The target was the BolA-like protein from Trypanosomatidae.

Target sequence: MSSIQNTIVSRIHEAFQPAELEVTEISAEEAKYNVRIVSAAFADVPLIQRHRMVNDLFGEELRSGTIHALSISAKPPPS

Starting nanobody, numbered sequentially rather than by an antibody scheme: QVQLVESGGGLVQAGASLRLSCAASGSGINDDNAQFGWYRQAPGKQRELVAAITSSGSSANYADSVKGRFTISRDRAKNMVYLQMNSLKPEDTAVYYCNFELRKNRLIRYSWGQGTQVTVSS

Predicted structure:
Amino acid sequence: MSSIQNTIVSRIHEAFQPAELEVTEISAEEAKYNVRIVSAAFADVPLIQRHRMVNDLFGEELRSGTIHALSISAKPPPS
Amino acid sequence: QVQLVESGGGLVQAGASLRLSCAASGSGINDDNAQFGWYRQAPGKQRELVAAITSSGSSANYADSVKGRFTISRDRAKNMVYLQMNSLKPEDTAVYYCNFELRKNRLIRYSWGQGTQVTVSS
Repeated sequence: MSSIQNTIVSRIHEAFQPAELEVTEISAEEAKYNVRIVSAAFADVPLIQRHRMVNDLFGEELRSGTIHALSISAKPPPS
Repeated sequence: QVQLVESGGGLVQAGASLRLSCAASGSGINDDNAQFGWYRQAPGKQRELVAAITSSGSSANYADSVKGRFTISRDRAKNMVYLQMNSLKPEDTAVYYCNFELRKNRLIRYSWGQGTQVTVSS
């Protein structure tokens, strides 16, 4: 279990207070991760903007390559 | 996916007791690598851990502010997690959330309930 996964979890919890969060390390060697987030923060937010909101949390890591790829599923809770 | 439903909150006087319940359902709730927790959030504050217990019920830990007053327990047969809160203080006033965490291999999964309000008047 990588410190990168823990960082992803911590920042998403702080930013979005999700009802559900799933973080998968696809490849530690390639620094590839997947996140599935269910949060009220995404209500009435277009999909492109949801991805921007999540990517902005990890701007430094994406630029440095500490996170090479981040696949995002960001949804509001079911109504 | 794991669903969590809290109950047992309410308005009580300082010094009283309450018992919170969390009904858990879904795959993985009995996994050896899973644990349950109670968190609370007072107005204007960050959500904080109150207590956590392993899925087996074998190990529990507590925030310093609640040690000796609160007890977390788990009934695996009924898929319940409880928080017994004794000697309640006004500073315990918060929304209390049940939490599920699974950390296994390359996967980290969290689920949160909707919360139950606890209000302690002086």

All structures and mutational effects described here were predicted by computation, and none was measured in the laboratory.

The first variant carried Arg103Pro in the binder's CDR3 loop and was predicted to be strongly deleterious. Arg103 had rested against target Met1 and donated a hydrogen bond to target Asn6. With proline, the complex could not be modelled reliably. Proline lacks arginine's reach and hydrogen-bond donors and also restricts the backbone, and either change may have mattered.

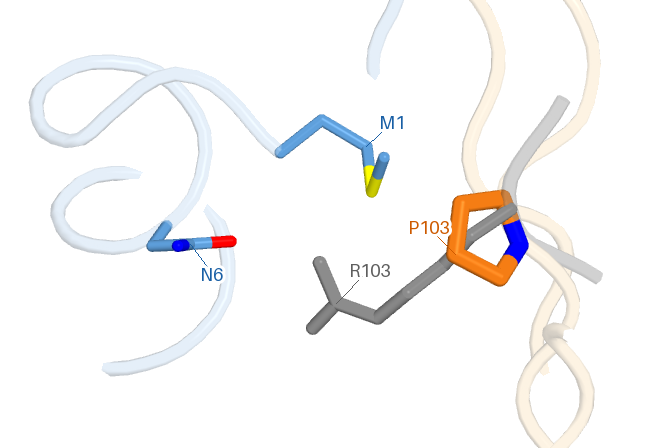
Arg103Pro beside target Met1 and Asn6, with the old side chain in gray, the new one in orange and target residues in blue. Throughout, dashed lines are the polar contacts of just the one model drawn; some don't hold up in repeat predictions, and the text doesn't count them.

Tyr110Asp, further along CDR3, gave much weaker predicted binding than the starting design. The tyrosine had lain against target Val9, His13 and Leu21, while its backbone hydrogen-bonded to that of Leu21. No dependable binding geometry emerged for aspartate. A plausible explanation is the cost of stripping water from a carboxylate next to a largely nonpolar patch.

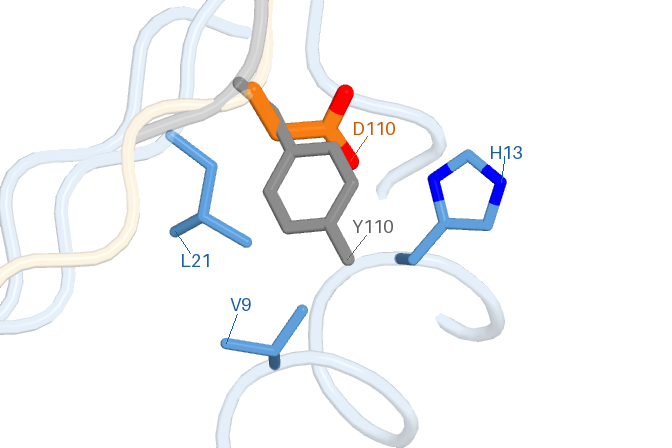
Tyr110Asp with target Val9, His13 and Leu21.

Arg106Ala, also in CDR3, underperformed in silico. The backbone of Arg106 had hydrogen-bonded to target Gln5 and to the backbone of target Glu25, and the residue also leaned against Glu25. Alanine retained all of this, so the contacts did not explain the loss. Removing a positive charge near the glutamate may have contributed, although no salt bridge had been modelled there.

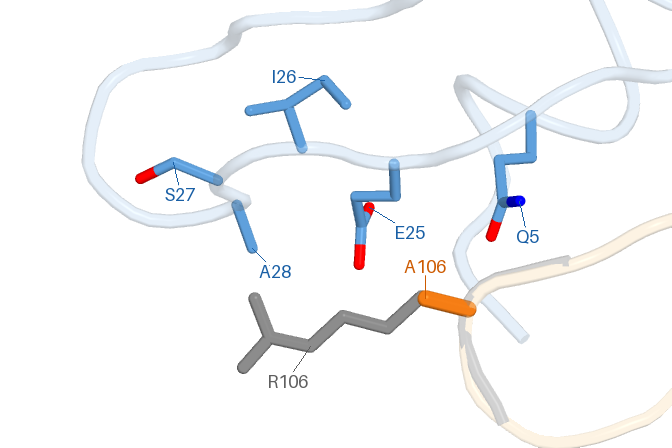
Arg106Ala with target Gln5, Glu25 and neighbouring residues.

Arg103Ala was predicted to be deleterious. Alanine is too short to reproduce arginine's contact with target Met1 and cannot form its side-chain hydrogen bond to Asn6, and the variant's placement on the target was uncertain. Since alanine imposes none of proline's backbone restrictions, the result suggested that the arginine side chain itself was useful.

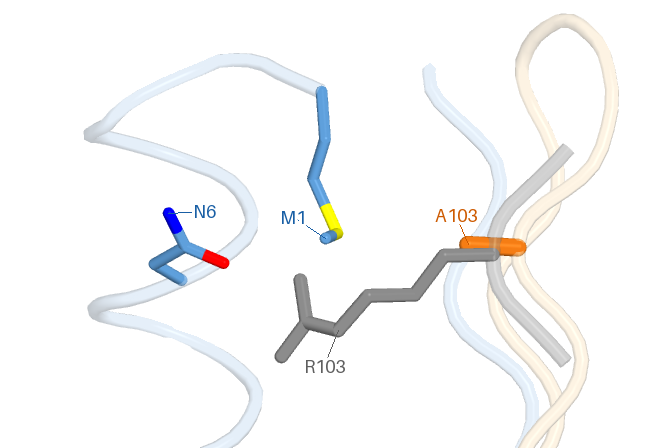
Arg103Ala with target Met1 and Asn6.

With Arg106Tyr, predicted binding was weaker than for the starting design, still the incumbent. Tyrosine preserved the backbone hydrogen bonds to target Gln5 and Glu25, as well as the contact with Glu25. As with alanine, the contacts offered no explanation, but a large side chain evidently did not suffice to replace arginine.

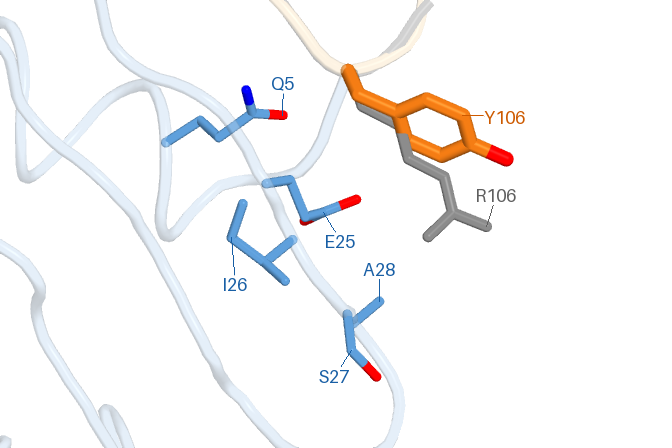
Arg106Tyr with target Gln5, Glu25 and neighbouring residues.

The CDR3 mutation Ile108Leu underperformed by a wide margin in silico. Ile108 had nestled among target Met1, Gln5 and Val9, with its backbone paired to that of Val23 in a target strand. The leucine variant yielded no trustworthy model of the complex. The two residues are isomers that differ in where they branch, so this site was probably sensitive to shape as well as hydrophobicity.

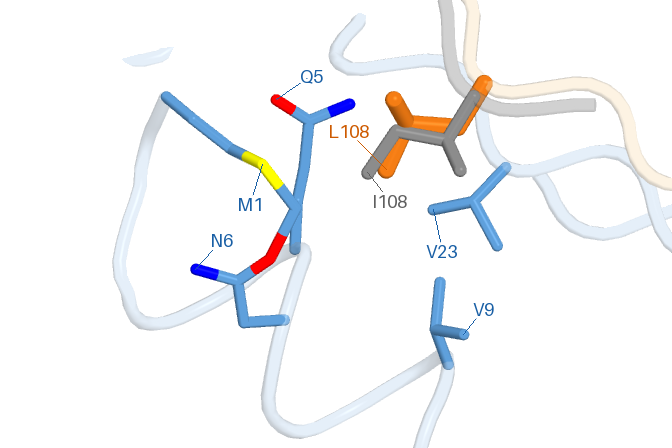
Ile108Leu with target Met1, Gln5, Asn6, Val9 and Val23.

Arg106Leu was predicted to be highly deleterious. In place of arginine's defined contacts with target Gln5 and Glu25, there was no convincing docked arrangement to inspect. Leucine offers nothing to a nearby carboxylate, but neither does alanine, and the greater severity here remained unexplained.

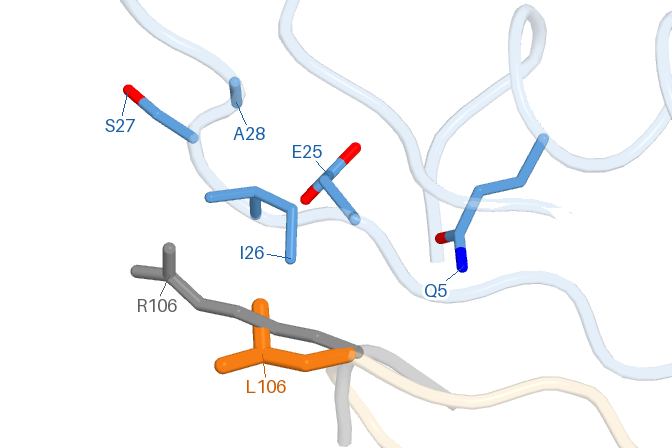
Arg106Leu with target Gln5, Glu25 and neighbouring residues.

Predicted binding fell with Arg106Phe. The backbone hydrogen bonds to target Gln5 and Glu25 survived, but the ring did not lie against Glu25 as arginine had. That loss was unlikely to be the whole cause, because tyrosine had kept the contact and also underperformed. The starting design remained the incumbent.

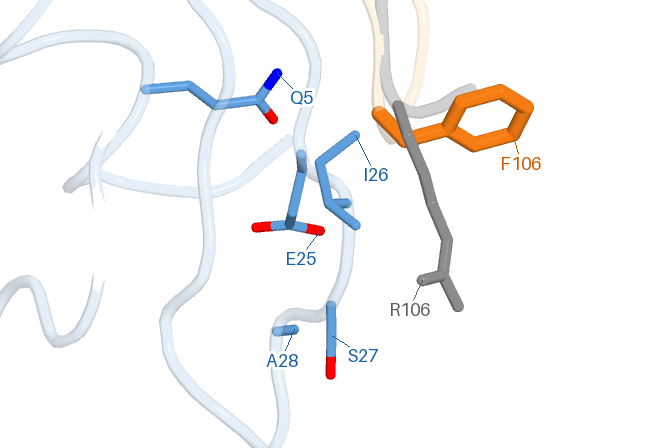
Arg106Phe with target Gln5, Glu25 and neighbouring residues.

Ile108Phe outperformed the starting design in silico and became the incumbent. Phenylalanine kept the contacts with target Met1 and Val9 and the backbone pairing with Val23, while giving up the contact with Gln5. Its broad, flat ring may have covered the nonpolar surface better than either isoleucine or leucine.

The rest of the interface shifted too. Binder Tyr110 left target Val9, gained a hydrogen bond to His13 and reached Pro18. Binder Gln1 met target Arg36, and binder Arg103 lost its hydrogen bond to target Asn6. The predicted gain therefore could not be assigned to the ring's own contacts alone.

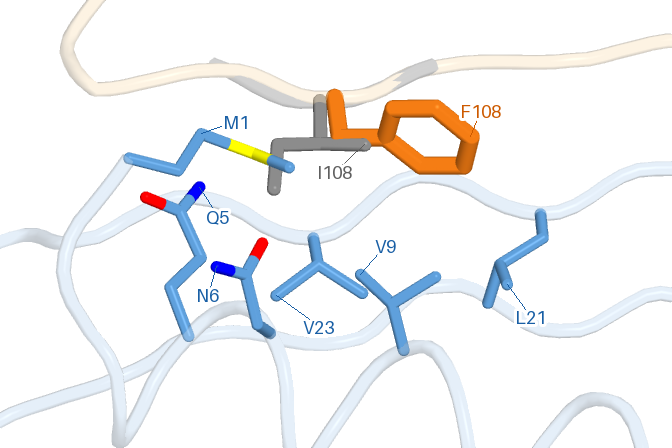
Ile108Phe with target Met1, Gln5, Asn6, Val9, Leu21 and Val23.

On the Phe108 background, Tyr110Lys made predicted binding far weaker. Lysine kept the backbone pairing with target Leu21 and lay against His13, but lost tyrosine's hydrogen bond to His13 and its side-chain contacts with Pro18 and Leu21. Together with the aspartate result, this suggested that the site tolerated charge of either sign poorly.

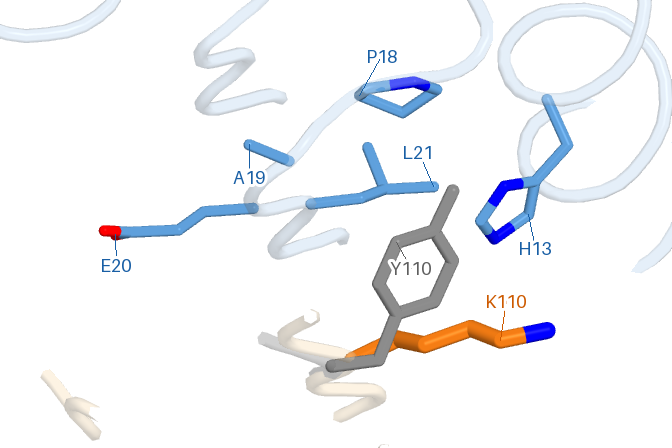
Tyr110Lys with target His13 and Pro18 through Leu21.

Tyr110Val was predicted to be strongly deleterious. Valine touched target His13 and Leu21 and maintained the backbone pairing with Leu21, but it could neither hydrogen-bond to His13 nor reach Pro18. Being nonpolar and well suited to a strand was apparently not enough at this position.

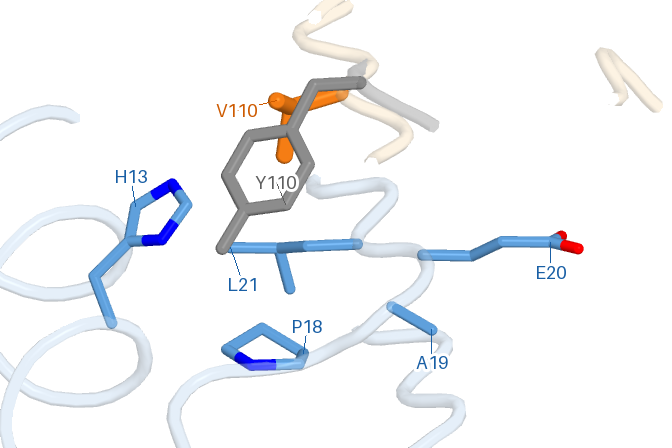
Tyr110Val with target His13 and Pro18 through Leu21.

Arg106Val was predicted to be neutral, and the incumbent was retained. Valine kept the backbone hydrogen bonds to target Gln5 and Glu25 and added a contact with Glu25 that arginine no longer made in this background. A positive charge was thus not essential here. Valine's preference for an extended backbone may have offset its lack of charge, though the earlier mutations at 106 had been made alongside Ile108 and were not strictly comparable.

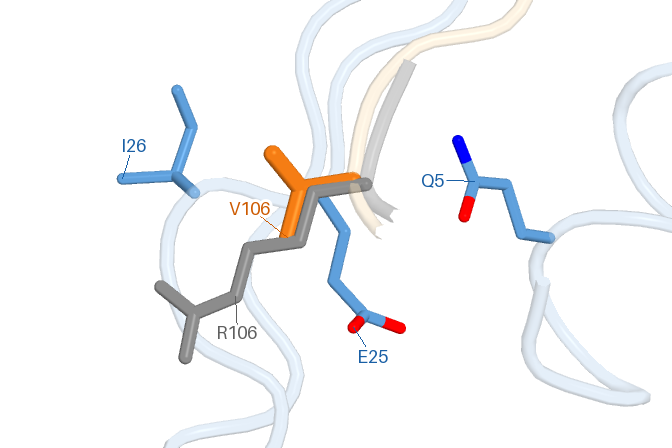
Arg106Val with target Gln5, Glu25 and Ile26.

Tyr110Ile fell far short of the incumbent in silico. Isoleucine held on to target Leu21 through both backbone and side chain, but lost tyrosine's interactions with His13 and Pro18. Like valine, it branches close to the backbone, and bulk in that place may have fitted badly without supplying the ring's contacts in return.

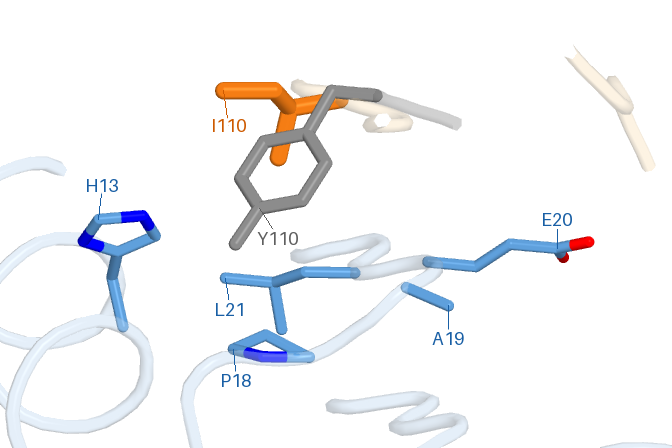
Tyr110Ile with target His13 and Pro18 through Leu21.

Arg106Lys was predicted to be beneficial and joined Phe108 in the new incumbent. The backbone hydrogen bonds to target Gln5 and Glu25 persisted, and lysine settled against Glu25. Valine had made that contact without a gain, so the advantage may have come from combining it with a positive charge on a slender, flexible chain. No salt bridge was modelled, which left this interpretation tentative.

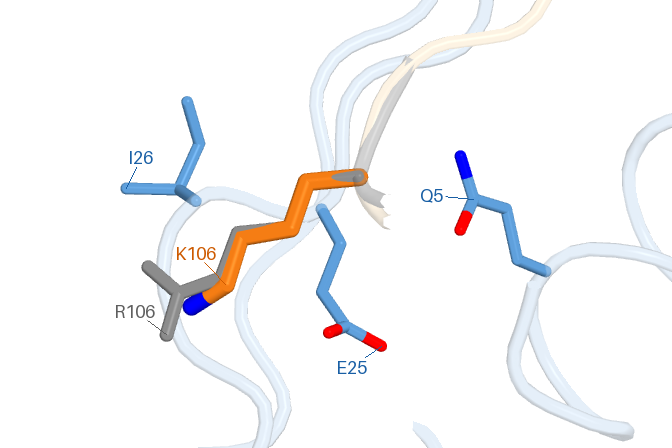
Arg106Lys with target Gln5, Glu25 and Ile26.

Lys104Arg left predicted binding essentially unchanged and was not carried forward. Both side chains at this CDR3 position only grazed target Met1. Exchanging one long cation for another at the fringe of the interface presumably gave the target little to distinguish.

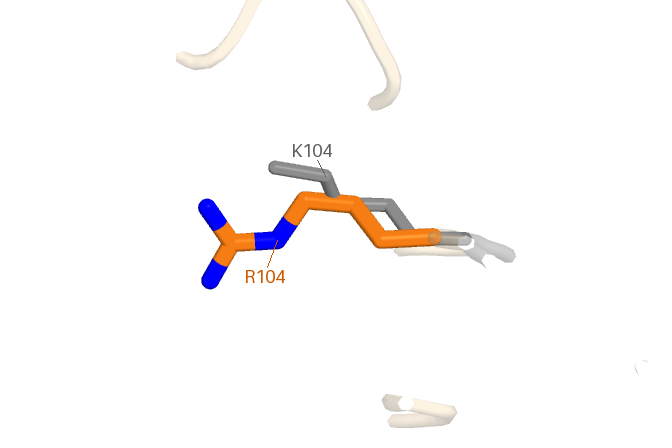
Lys104Arg, with no target residue close enough to be drawn.

Tyr110Ala strengthened predicted binding and was adopted into the incumbent. Alanine kept only the backbone pairing with target Leu21, surrendering the hydrogen bond to His13 and the side-chain contacts with Pro18 and Leu21. New contacts appeared in the binder's framework, where Tyr39 met target His13, Gln41 hydrogen-bonded to target Gln17, and Arg47 lay against Gln17. Binder Gln1 moved away from target Arg36.

Removing the ring probably let the framework approach the target more closely. On this reading, lysine, valine and isoleucine had sacrificed tyrosine's interactions while remaining too large to allow the alternative fit.

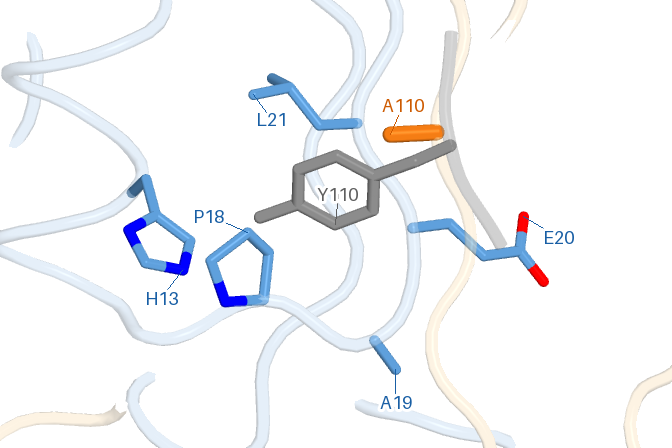
Tyr110Ala with target His13 and Pro18 through Leu21.

Phe108Thr was predicted to be severely deleterious and was discarded. Threonine kept the backbone pairing with target Val23 and the contact with Val9, and added a hydrogen bond to Gln5. However, it lost Met1 and Leu21, both of which phenylalanine touched in the incumbent. Binder Gln46 gained a contact with target Glu14, but the hydrogen bonds from binder Gln41 to target Gln17 and from binder Arg47 to the target Pro18 backbone disappeared, as did the side-chain contact of binder Trp112 with target Ala19. A small polar residue seemed unable to replace the ring as a hydrophobic anchor.

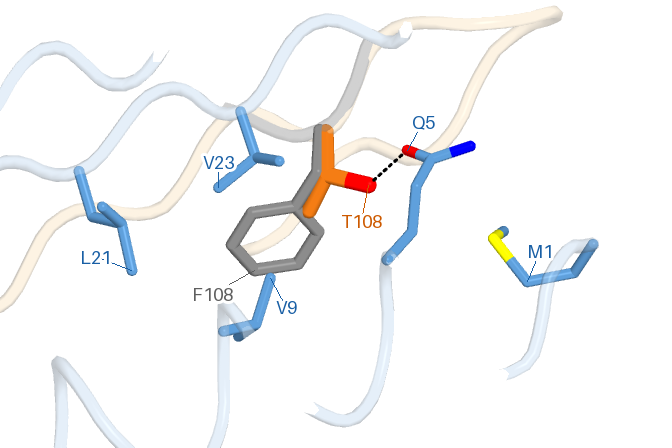
Phe108Thr with target Met1, Gln5, Val9, Leu21 and Val23.

The best design overall combined Arg106Lys, Ile108Phe and Tyr110Ala. Its predicted binding was much stronger than that of the starting nanobody, and its interface was modelled with confidence.

Final sequence: QVQLVESGGGLVQAGASLRLSCAASGSGINDDNAQFGWYRQAPGKQRELVAAITSSGSSANYADSVKGRFTISRDRAKNMVYLQMNSLKPEDTAVYYCNFELRKNKLFRASWGQGTQVTVSS

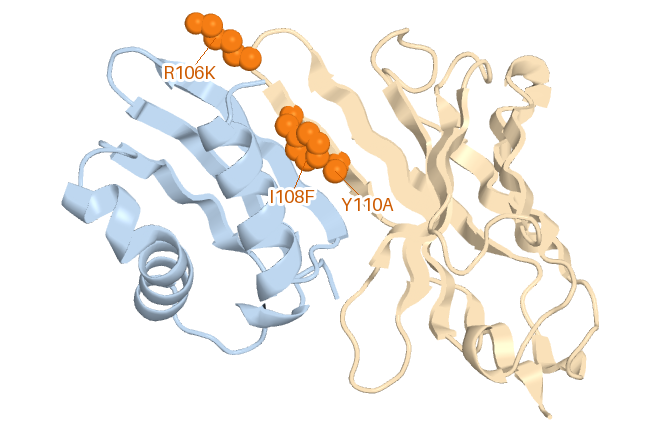
The final complex, with the target in pale blue, the binder in pale orange and the side chains that differ from the start as orange spheres.

The predictions favored a binder that ran as an extended strand along the target's own, with the backbones of binder residues 106, 108, 110 and 112 hydrogen-bonded to target Glu25, Val23, Leu21 and Ala19, respectively. Between these, binder Leu107 and Arg109 lay against target Glu22. Many weaker variants kept their backbone pairing, so side-chain fit appeared to decide the outcome.

Position 108 favored an aromatic ring over target Met1, Val9 and Leu21, whereas leucine and threonine were costly. Position 110 did best with a very small side chain, which apparently admitted framework residues Tyr39, Gln41 and Arg47 to the target surface around His13, Gln17 and Pro18. Tyrosine was workable there, but the charged and branched residues tried were strongly disfavored.

Beside target Glu25, position 106 favored lysine and tolerated arginine or valine, while alanine, leucine and aromatic rings fared worse in the starting background. Position 103 was best left as arginine rather than alanine or proline, and in the final model it again reached both target Met1 and Asn6. Position 104 accepted either lysine or arginine.